Reading a Tyrosine-Centred Site: Worked Rounds in Minibinder Design

A tyrosine stands out on this target's surface: a broad aromatic ring with a polar tip, bordered by greasy leucines and by charged residues of both signs. The target is a transcriptional regulator with an XRE-family HTH domain, from Mucilaginibacter sp. SG538B; the chain shown may be one domain of it. The binder is a 65-residue minibinder. Every structure and outcome here is computed, and none has been measured.

Target: MGARKKAKPVTETEKEYFKRMGARLKFYRLLRGYTNYEAFANEFDFPRSTYGKYERGANITLLTLNRILKALEVEYDEFHSGLNSDSSD
Starting binder: MSVDELIERVYRLTRRIARLFPNPRVLEKVMGSVTFGENAAVAGSEAEVDAFLRRLYERYKRDMQ

This is the structural model for those sequences.
């Protein structure tokens, strides 16, 4: 029998967090001149359909996030600051 | 919990992981075990996060020798 009491639905706070992460990834991709996310994903060996989902707010592992940020040449601390300090500007 | 609080908890957890797993190859494996959100270790209570990190440490401690 599965441990159903540990499974939680995705909260509104989590949805907003994933949305911010995806938007920041797209922001940095466009700054790098990659207008097509599939071309970006292909060049850096990310599965194209999966990468598109991350930009649209799919949940992601810390490892996958770190690999994407490396490809974008963005430090984690910079990415993190953009999520926290620039939420409305 | 607010989005800003979740963002800060993720940051603190990331720093803890880097301290606990200084070996780069082990750190990479550990990062693959971490997802974001309340269904992941990062969103749990402090005790739940501590338990999660302890299990990871026990799993990989031999690889750090």
């Amino acid at each position: 029998m599965g441990a159903r009491k540990k499974a939680k639905p995705v909260t509104e706070t989590e949805k907003e967090y994933f949305k911010r992460m995806g938007a920041r990834l797209k922001f940095y991709r466009l700054l790098r001149g990659y207008t097509n996310y599939e071309a970006f994903a292909n060049e850096f060996d990310f599965p194209r359909s999966t990468y598109g989902k991350y930009e649209r707010g799919a949940n992601i592992t810390l490892l996958t996030l770190n690999r994407i940020l490396k490809a974008l040449e963005v430090e984690y601390d910079e990415f993190h600051s953009g999520l926290n300090s620039d939420s409305s500007d | 919990m607010s989005v800003d609080e979740l963002i800060e908890r993720v940051y603190r957890l990331t720093r803890r992981i880097a301290r606990l797993f200084p070996n780069p190859r082990v750190l990479e494996k550990v990062m693959g075990s971490v997802t974001f959100g309340e269904n992941a270790a990062v969103a749990g209570s402090e005790a739940e996060v501590d338990a999660f990190l302890r299990r990871l440490y026990e799993r990989y401690k031999r690889d750090m020798q």

The tyrosine is target Tyr17. In the starting model, binder residues Val3, Leu6, Ile7 and Val10 on helix 1 and Phe36 on helix 3 all pack against it. Each round applies its replacements together to the running best, which at first is the starting binder.

1. What happens with Val10→Leu and Ile17→Phe on helix 1, and Phe36→Leu on helix 3?
Prediction: the modelled interface improves greatly, and this becomes the running best. Leu10 still packs on target Tyr17. Ile17 only grazed target Leu62, whereas Phe17 packs against it. Leu36 keeps the nonpolar contacts of Phe36 and adds target Phe18. The larger side chain at 17 plausibly helps, but the three changes are not separated.

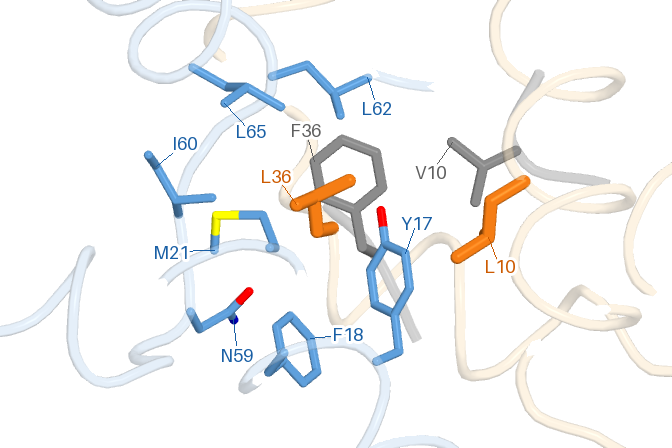
Close-up of Phe36→Leu and Val10→Leu, old side chains gray, new ones orange and target residues blue, including Tyr17, Ile60 and Leu62. In every panel, a dashed line is a polar contact in that particular model; the text goes by what most predictions agree on, which may be fewer bonds.

2. Do Glu28→Leu and Met31→Ile on helix 2, with Leu36→Tyr on helix 3, suit the site?
Prediction: the trio ranks far lower, and the running best stays. Before the change, Glu28 packs on target Leu63, Met31 on Leu62, Leu63 and Asn66, and Leu36 on a nonpolar patch around Tyr17 and Leu62. Afterwards the model finds no dependable placement for the binder, so there are no new contacts to read and no single culprit.

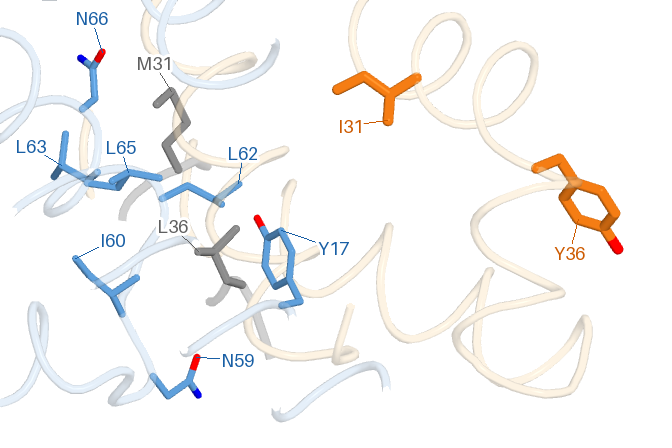
Close-up of Leu36→Tyr and Met31→Ile, the variant laid onto the earlier design's pose, with target Tyr17, Leu62, Leu63 and Asn66.

3. What do Met1→Arg at the N-terminal loop, Ile7→Phe on helix 1 and Leu36→Phe on helix 3 do?
Prediction: this set is predicted to be very harmful, and it is dropped. Met1 has a backbone hydrogen bond to target Thr13, and Ile7 packs on Tyr17, Leu83 and Asn84. The variant's pose is too uncertain to show what replaces them. Phe36 was already present in the confidently modelled starting binder, so it is unlikely to be the whole problem.

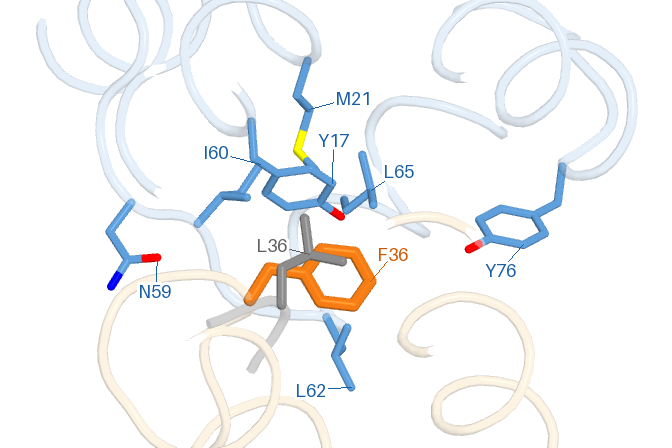
Close-up of Leu36→Phe, with target Tyr17, Met21, Ile60, Leu62 and Leu65.

4. Can helix 1 take Ile7→Lys and Leu10→Glu while helix 2 takes Met31→Phe?
Prediction: the modelled interaction gets far weaker, and the running best is unchanged. Ile7 and Leu10 both pack on target Tyr17, and Met31 covers Leu62 and Leu63. The new complex has no reliable pose. A likely reason is that two charged side chains replace nonpolar ones in a largely nonpolar contact area, though Phe31 may also contribute.

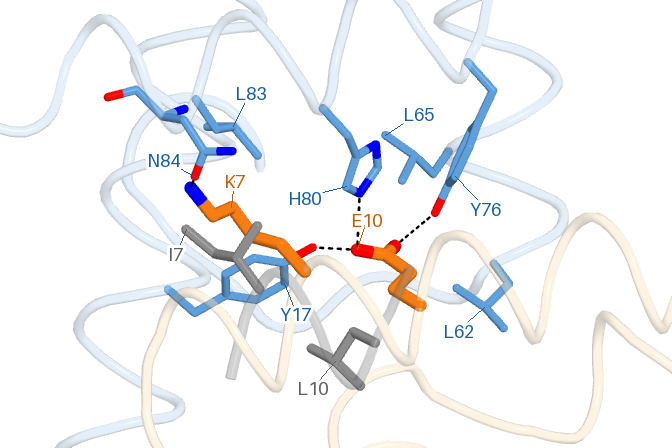
Close-up of Ile7→Lys and Leu10→Glu, with target Tyr17, His80, Leu83 and Asn84.

5. How do Gly32→Lys on helix 2, Val34→Ala in the following loop and Ala41→Phe on helix 3 fare?
Prediction: they rank far worse together, and none is kept. Gly32 lies lightly against target Thr61 and Leu63, Val34 packs on Leu62 and pairs with it backbone to backbone, and the backbone of Ala41 hydrogen-bonds to Lys8. The model cannot place the altered binder with confidence. Phe41 is much bulkier than alanine and may crowd the site, but that is not isolated.

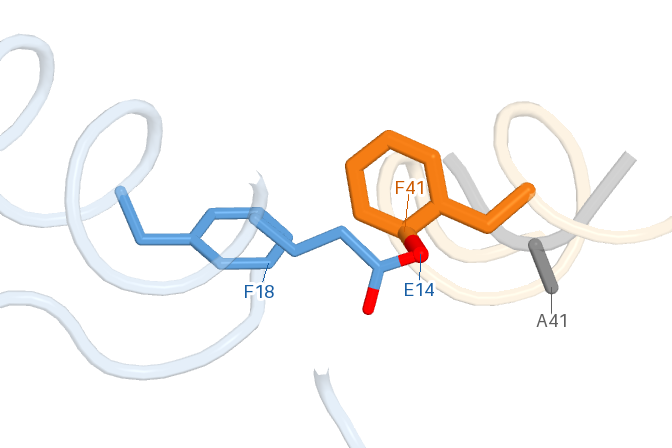
Close-up of Ala41→Phe, with target Glu14 and Phe18.

6. Are Val3→Lys, Thr14→Val and Phe17→Ile, all on helix 1, an acceptable exchange?
Prediction: the modelled interface deteriorates sharply, so the running best stands. Val3 packs on target Thr13, Glu16, Tyr17 and Arg20; Lys3 keeps only Glu16 and Arg20. Val14 gains Leu62 beside Tyr76, while Ile17 slips back to grazing Leu62. Lysine's positive charge close to target Arg20 is a plausible cost.

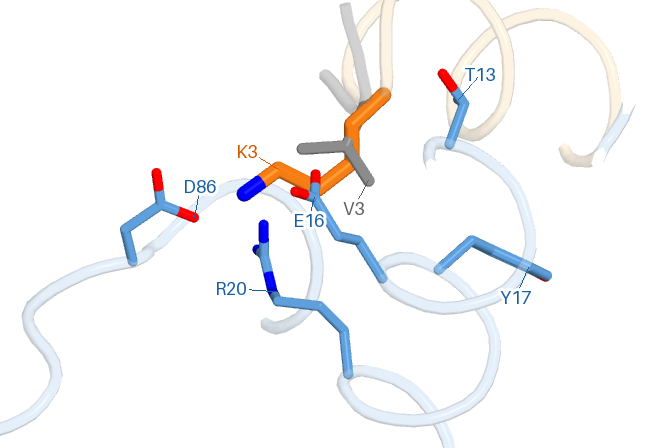
Close-up of Val3→Lys, with target Thr13, Glu16, Tyr17 and Arg20.

7. What follows from Leu10→Val on helix 1, Met31→Gln on helix 2 and Ala40→Leu on helix 3?
Prediction: the design ranks better and becomes the running best. Val10 still packs on target Tyr17. Gln31 keeps its backbone pairing and its packing on Leu62 and Leu63, and adds a hydrogen bond to Asn66. Ala40 reached only Glu14, whereas Leu40 also covers Tyr17 and Phe18. Wider nonpolar cover and a polar partner for Asn66 may both help.

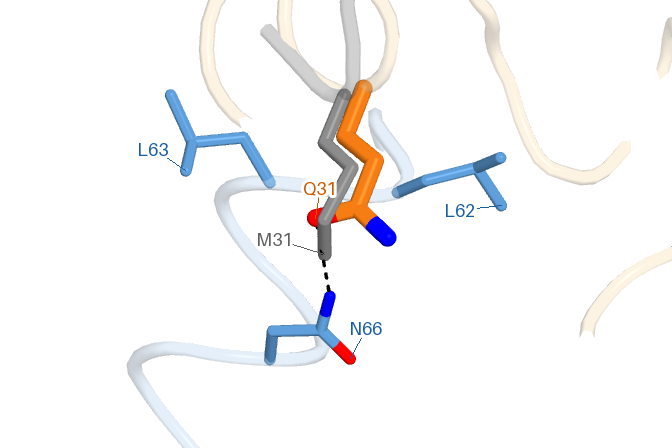
Close-up of Met31→Gln, with target Leu62, Leu63 and Asn66.

8. Do Val10→Leu and Phe17→Gln on helix 1, plus Asn39→Asp on helix 3, build on that?
Prediction: no, this combination is predicted to be very harmful and is discarded. Leu10 packs on target Tyr17 just as Val10 does. Gln17 merely grazes Leu62, Asp39 loses its packing there, and Glu28 gives up its salt bridge with Arg67. Swapping an aromatic side chain for a polar one against a leucine probably contributes.

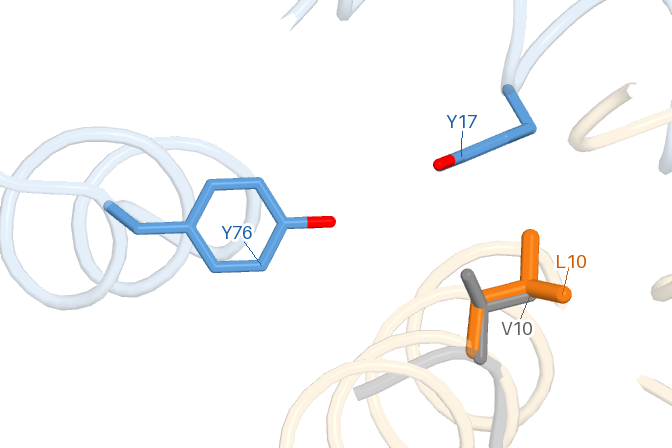
Close-up of Val10→Leu, with target Tyr17 and Tyr76.

9. What about Thr14→Val on helix 1 with Leu36→Phe and Asn39→Leu on helix 3?
Prediction: the modelled interaction gets stronger, and the running best now carries all three. Val14 trades a hydrogen bond to target Tyr76 for packing on Leu62. Phe36 regains Met21 and Leu65, adds Thr61, and its backbone hydrogen-bonds to Asn59. Its larger nonpolar surface likely helps. Leu39 has no steady contact, so its share is unexplained.

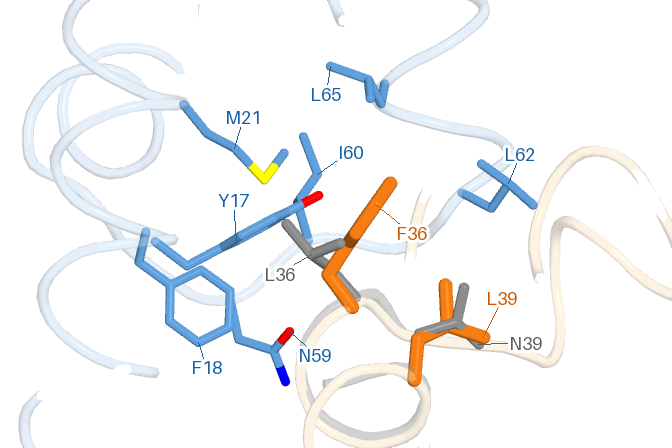
Close-up of Leu36→Phe and Asn39→Leu, with target Tyr17, Met21, Asn59, Ile60 and Leu62.

10. Can Leu6→Glu and Phe17→Ile on helix 1 be combined with Leu40→Met on helix 3?
Prediction: the set looks harmless, ranking about level, and the running best is retained. Glu6 sits near target Glu14, an unfavorable pairing of like charges, yet it packs on Tyr17. Ile17 loses steady contact with Leu62. Met40 holds everything Leu40 held. Asp4 gains hydrogen bonds to Ser85, which may offset some losses.

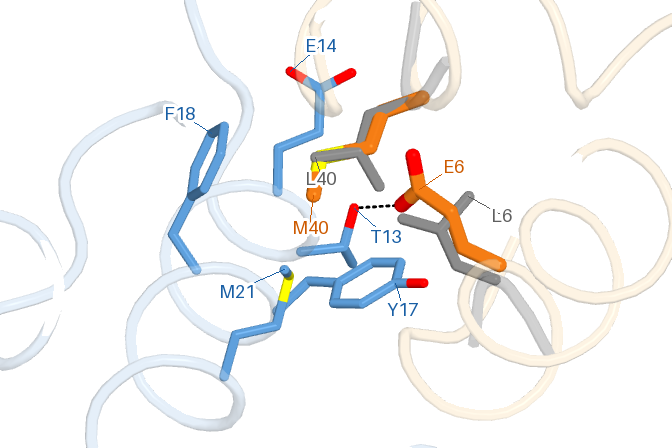
Close-up of Leu40→Met and Leu6→Glu, with target Thr13, Glu14, Tyr17 and Phe18.

11. Do Asp4→Glu, Leu6→Asn and Tyr11→Trp improve helix 1?
Prediction: they rank far lower, and the running best is untouched. Glu4 preserves the salt bridge with target Arg20. Trp11 keeps Tyr76, His80 and a hydrogen bond to Asp77, losing only its packing on Asp77. Leu6 packs on Thr13 and Glu14, while Asn6 makes only slight contact with Thr13 and Tyr17. That lost packing may matter, but it hardly accounts for so large a drop.

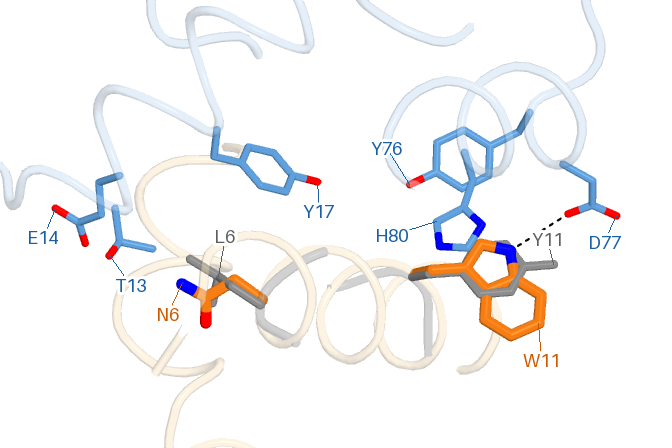
Close-up of Tyr11→Trp and Leu6→Asn, with target Thr13, Tyr17, Tyr76, Asp77 and His80.

12. Is there room for Asp4→Ser and Ile7→Trp on helix 1, with Gly32→Ile on helix 2?
Prediction: the modelled interface deteriorates, and the changes are not kept. Ser4 cannot form the salt bridge Asp4 made with target Arg20. Trp7 loses Asn84 but reaches Met21, Phe79 and His80, and Ile32 packs on Leu63. More contact does not bring a better rank here; tryptophan's bulk may strain the fit, though the contacts do not prove it.

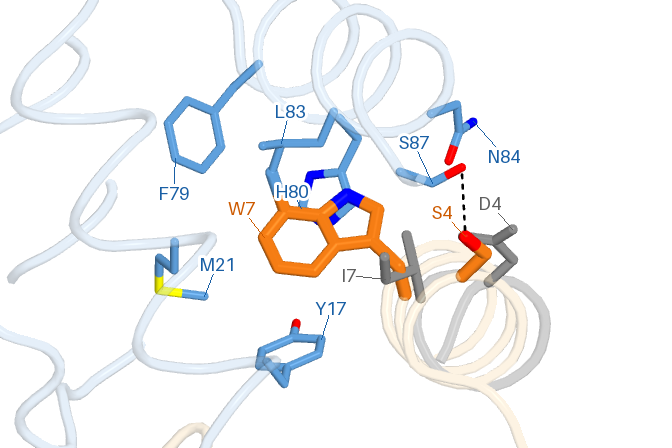
Close-up of Ile7→Trp and Asp4→Ser, with target Tyr17, Met21, Phe79, His80 and Leu83.

13. What do Asp4→Gln on helix 1, Val34→His in the loop and Phe36→Tyr on helix 3 change?
Prediction: almost nothing in rank, so the running best stays. Gln4 loses the salt bridge with target Arg20. His34 retains the backbone pairing with Leu62. Tyr36 matches the packing of Phe36, although the backbone hydrogen bond to Asn59 goes. Both rings offer a similar aromatic face, which fits the small effect.

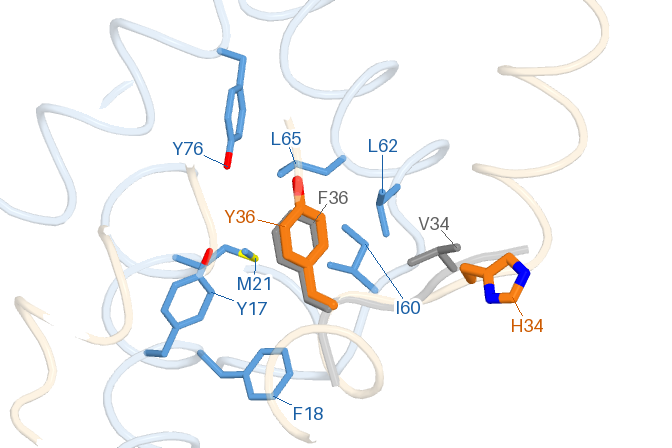
Close-up of Phe36→Tyr and Val34→His, with target Tyr17, Phe18, Ile60, Leu62 and Leu65.

14. Can Leu6→Phe and Arg15→Gly on helix 1 go with Val34→Tyr in the loop?
Prediction: the variant ranks worse and is set aside. Phe6 stays on target Thr13 but leaves Glu14. Tyr34 grazes Thr61 and Leu62 without the backbone pairing. Arg15 had a salt bridge with Asp77; glycine has no side chain to replace it, a probable part of the cost.

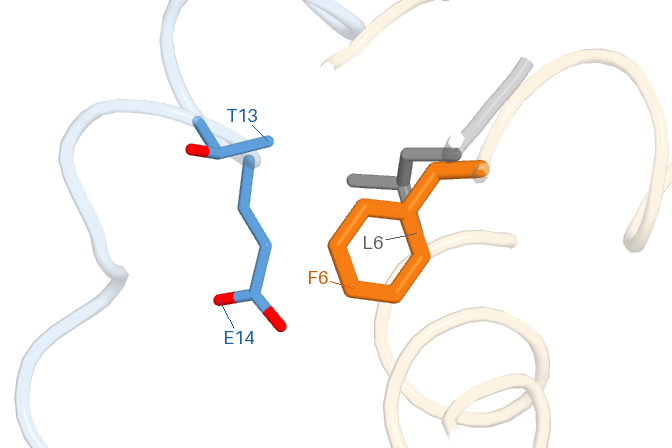
Close-up of Leu6→Phe, with target Thr13 and Glu14.

15. How conservative are Ile7→Met and Phe17→Tyr on helix 1 with Ala41→Gly on helix 3?
Prediction: less than they look, for the modelled interaction gets far weaker, and the running best holds. Met7 still packs on target Tyr17, Leu83 and Asn84, Tyr17 of the binder still packs on Leu62, and Gly41 grazes Lys8 and Glu14 as Ala41 did. The contacts leave the drop unexplained.

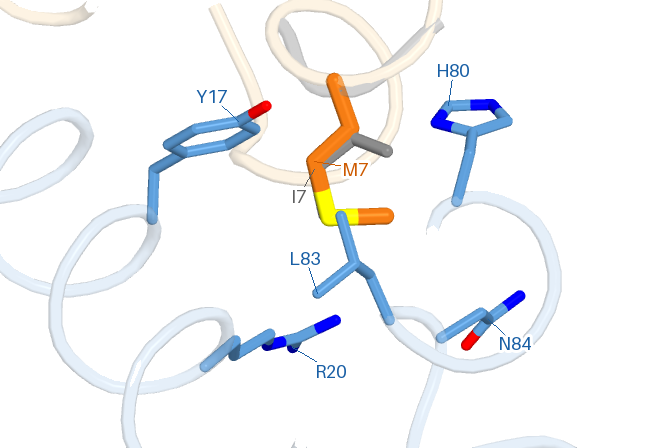
Close-up of Ile7→Met, with target Tyr17, His80, Leu83 and Asn84.

16. Does more bulk help, with Val10→Tyr and Val14→Phe on helix 1 and Val34→Leu in the loop?
Prediction: it is predicted to be harmful, and the running best remains. Tyr10 still packs on target Tyr17, and Leu34 gains packing on Leu62. Phe14, however, loses Leu62, and hydrogen bonds from Glu8 to His80 and Gln31 to Asn66 vanish. The larger side chains may disturb neighboring contacts.

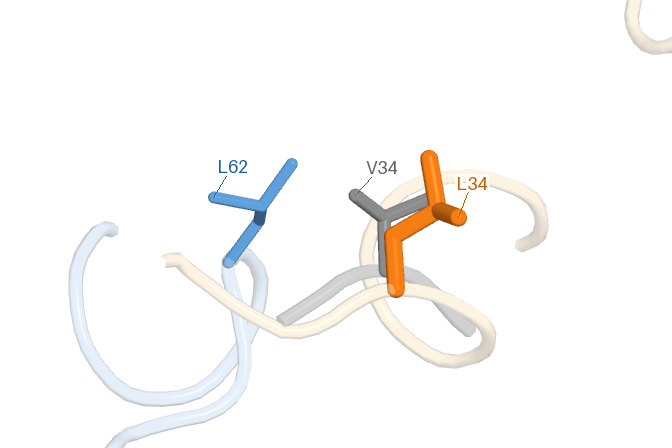
Close-up of Val34→Leu, with target Leu62.

The overall best is the design from round 9, which ranks far better than the starting binder. It differs by Thr14→Val, Ile17→Phe, Met31→Gln, Asn39→Leu and Ala40→Leu.
Final binder: MSVDELIERVYRLVRRFARLFPNPRVLEKVQGSVTFGELLAVAGSEAEVDAFLRRLYERYKRDMQ

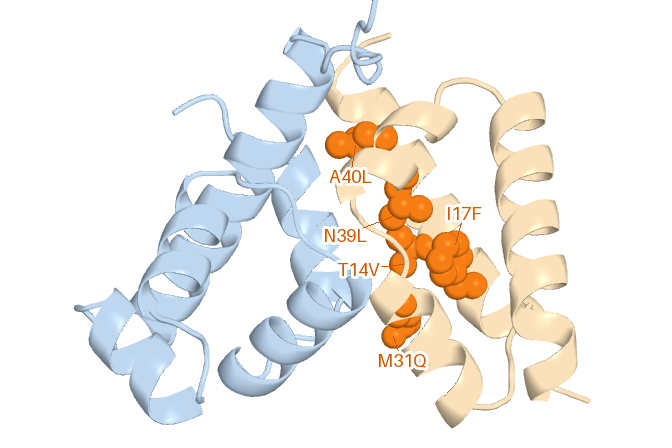
The whole final complex, target pale blue and binder pale orange, with side chains that differ from the start as orange spheres.

What this target wants from a binder, as far as the predictions favor anything, is a nonpolar core around target Tyr17 and Leu62, edged by matched polar groups. Position 36 carries much of it and favors a large nonpolar or aromatic side chain: Phe is in the best design, and Leu and Tyr also appear in well-ranked ones. Leu40 or Met40 extends the cover to Phe18. Position 10 takes Val or Leu; Glu and Tyr appear only in poorer sets. Ile7 is best left alone, since Phe, Lys, Trp and Met all arrive in losing combinations. Val14 and Phe17 serve Leu62, though Ile17 is tolerated once.

At the edges, Gln31 suits Asn66, and Arg15 pairs with Asp77. Asp4 pairs with Arg20, but a level result without that bridge means it may not be essential. Avoid a positive charge at position 3 near Arg20, and be wary of added bulk at positions 14 and 41. Because replacements always came in groups, these are leanings rather than rules.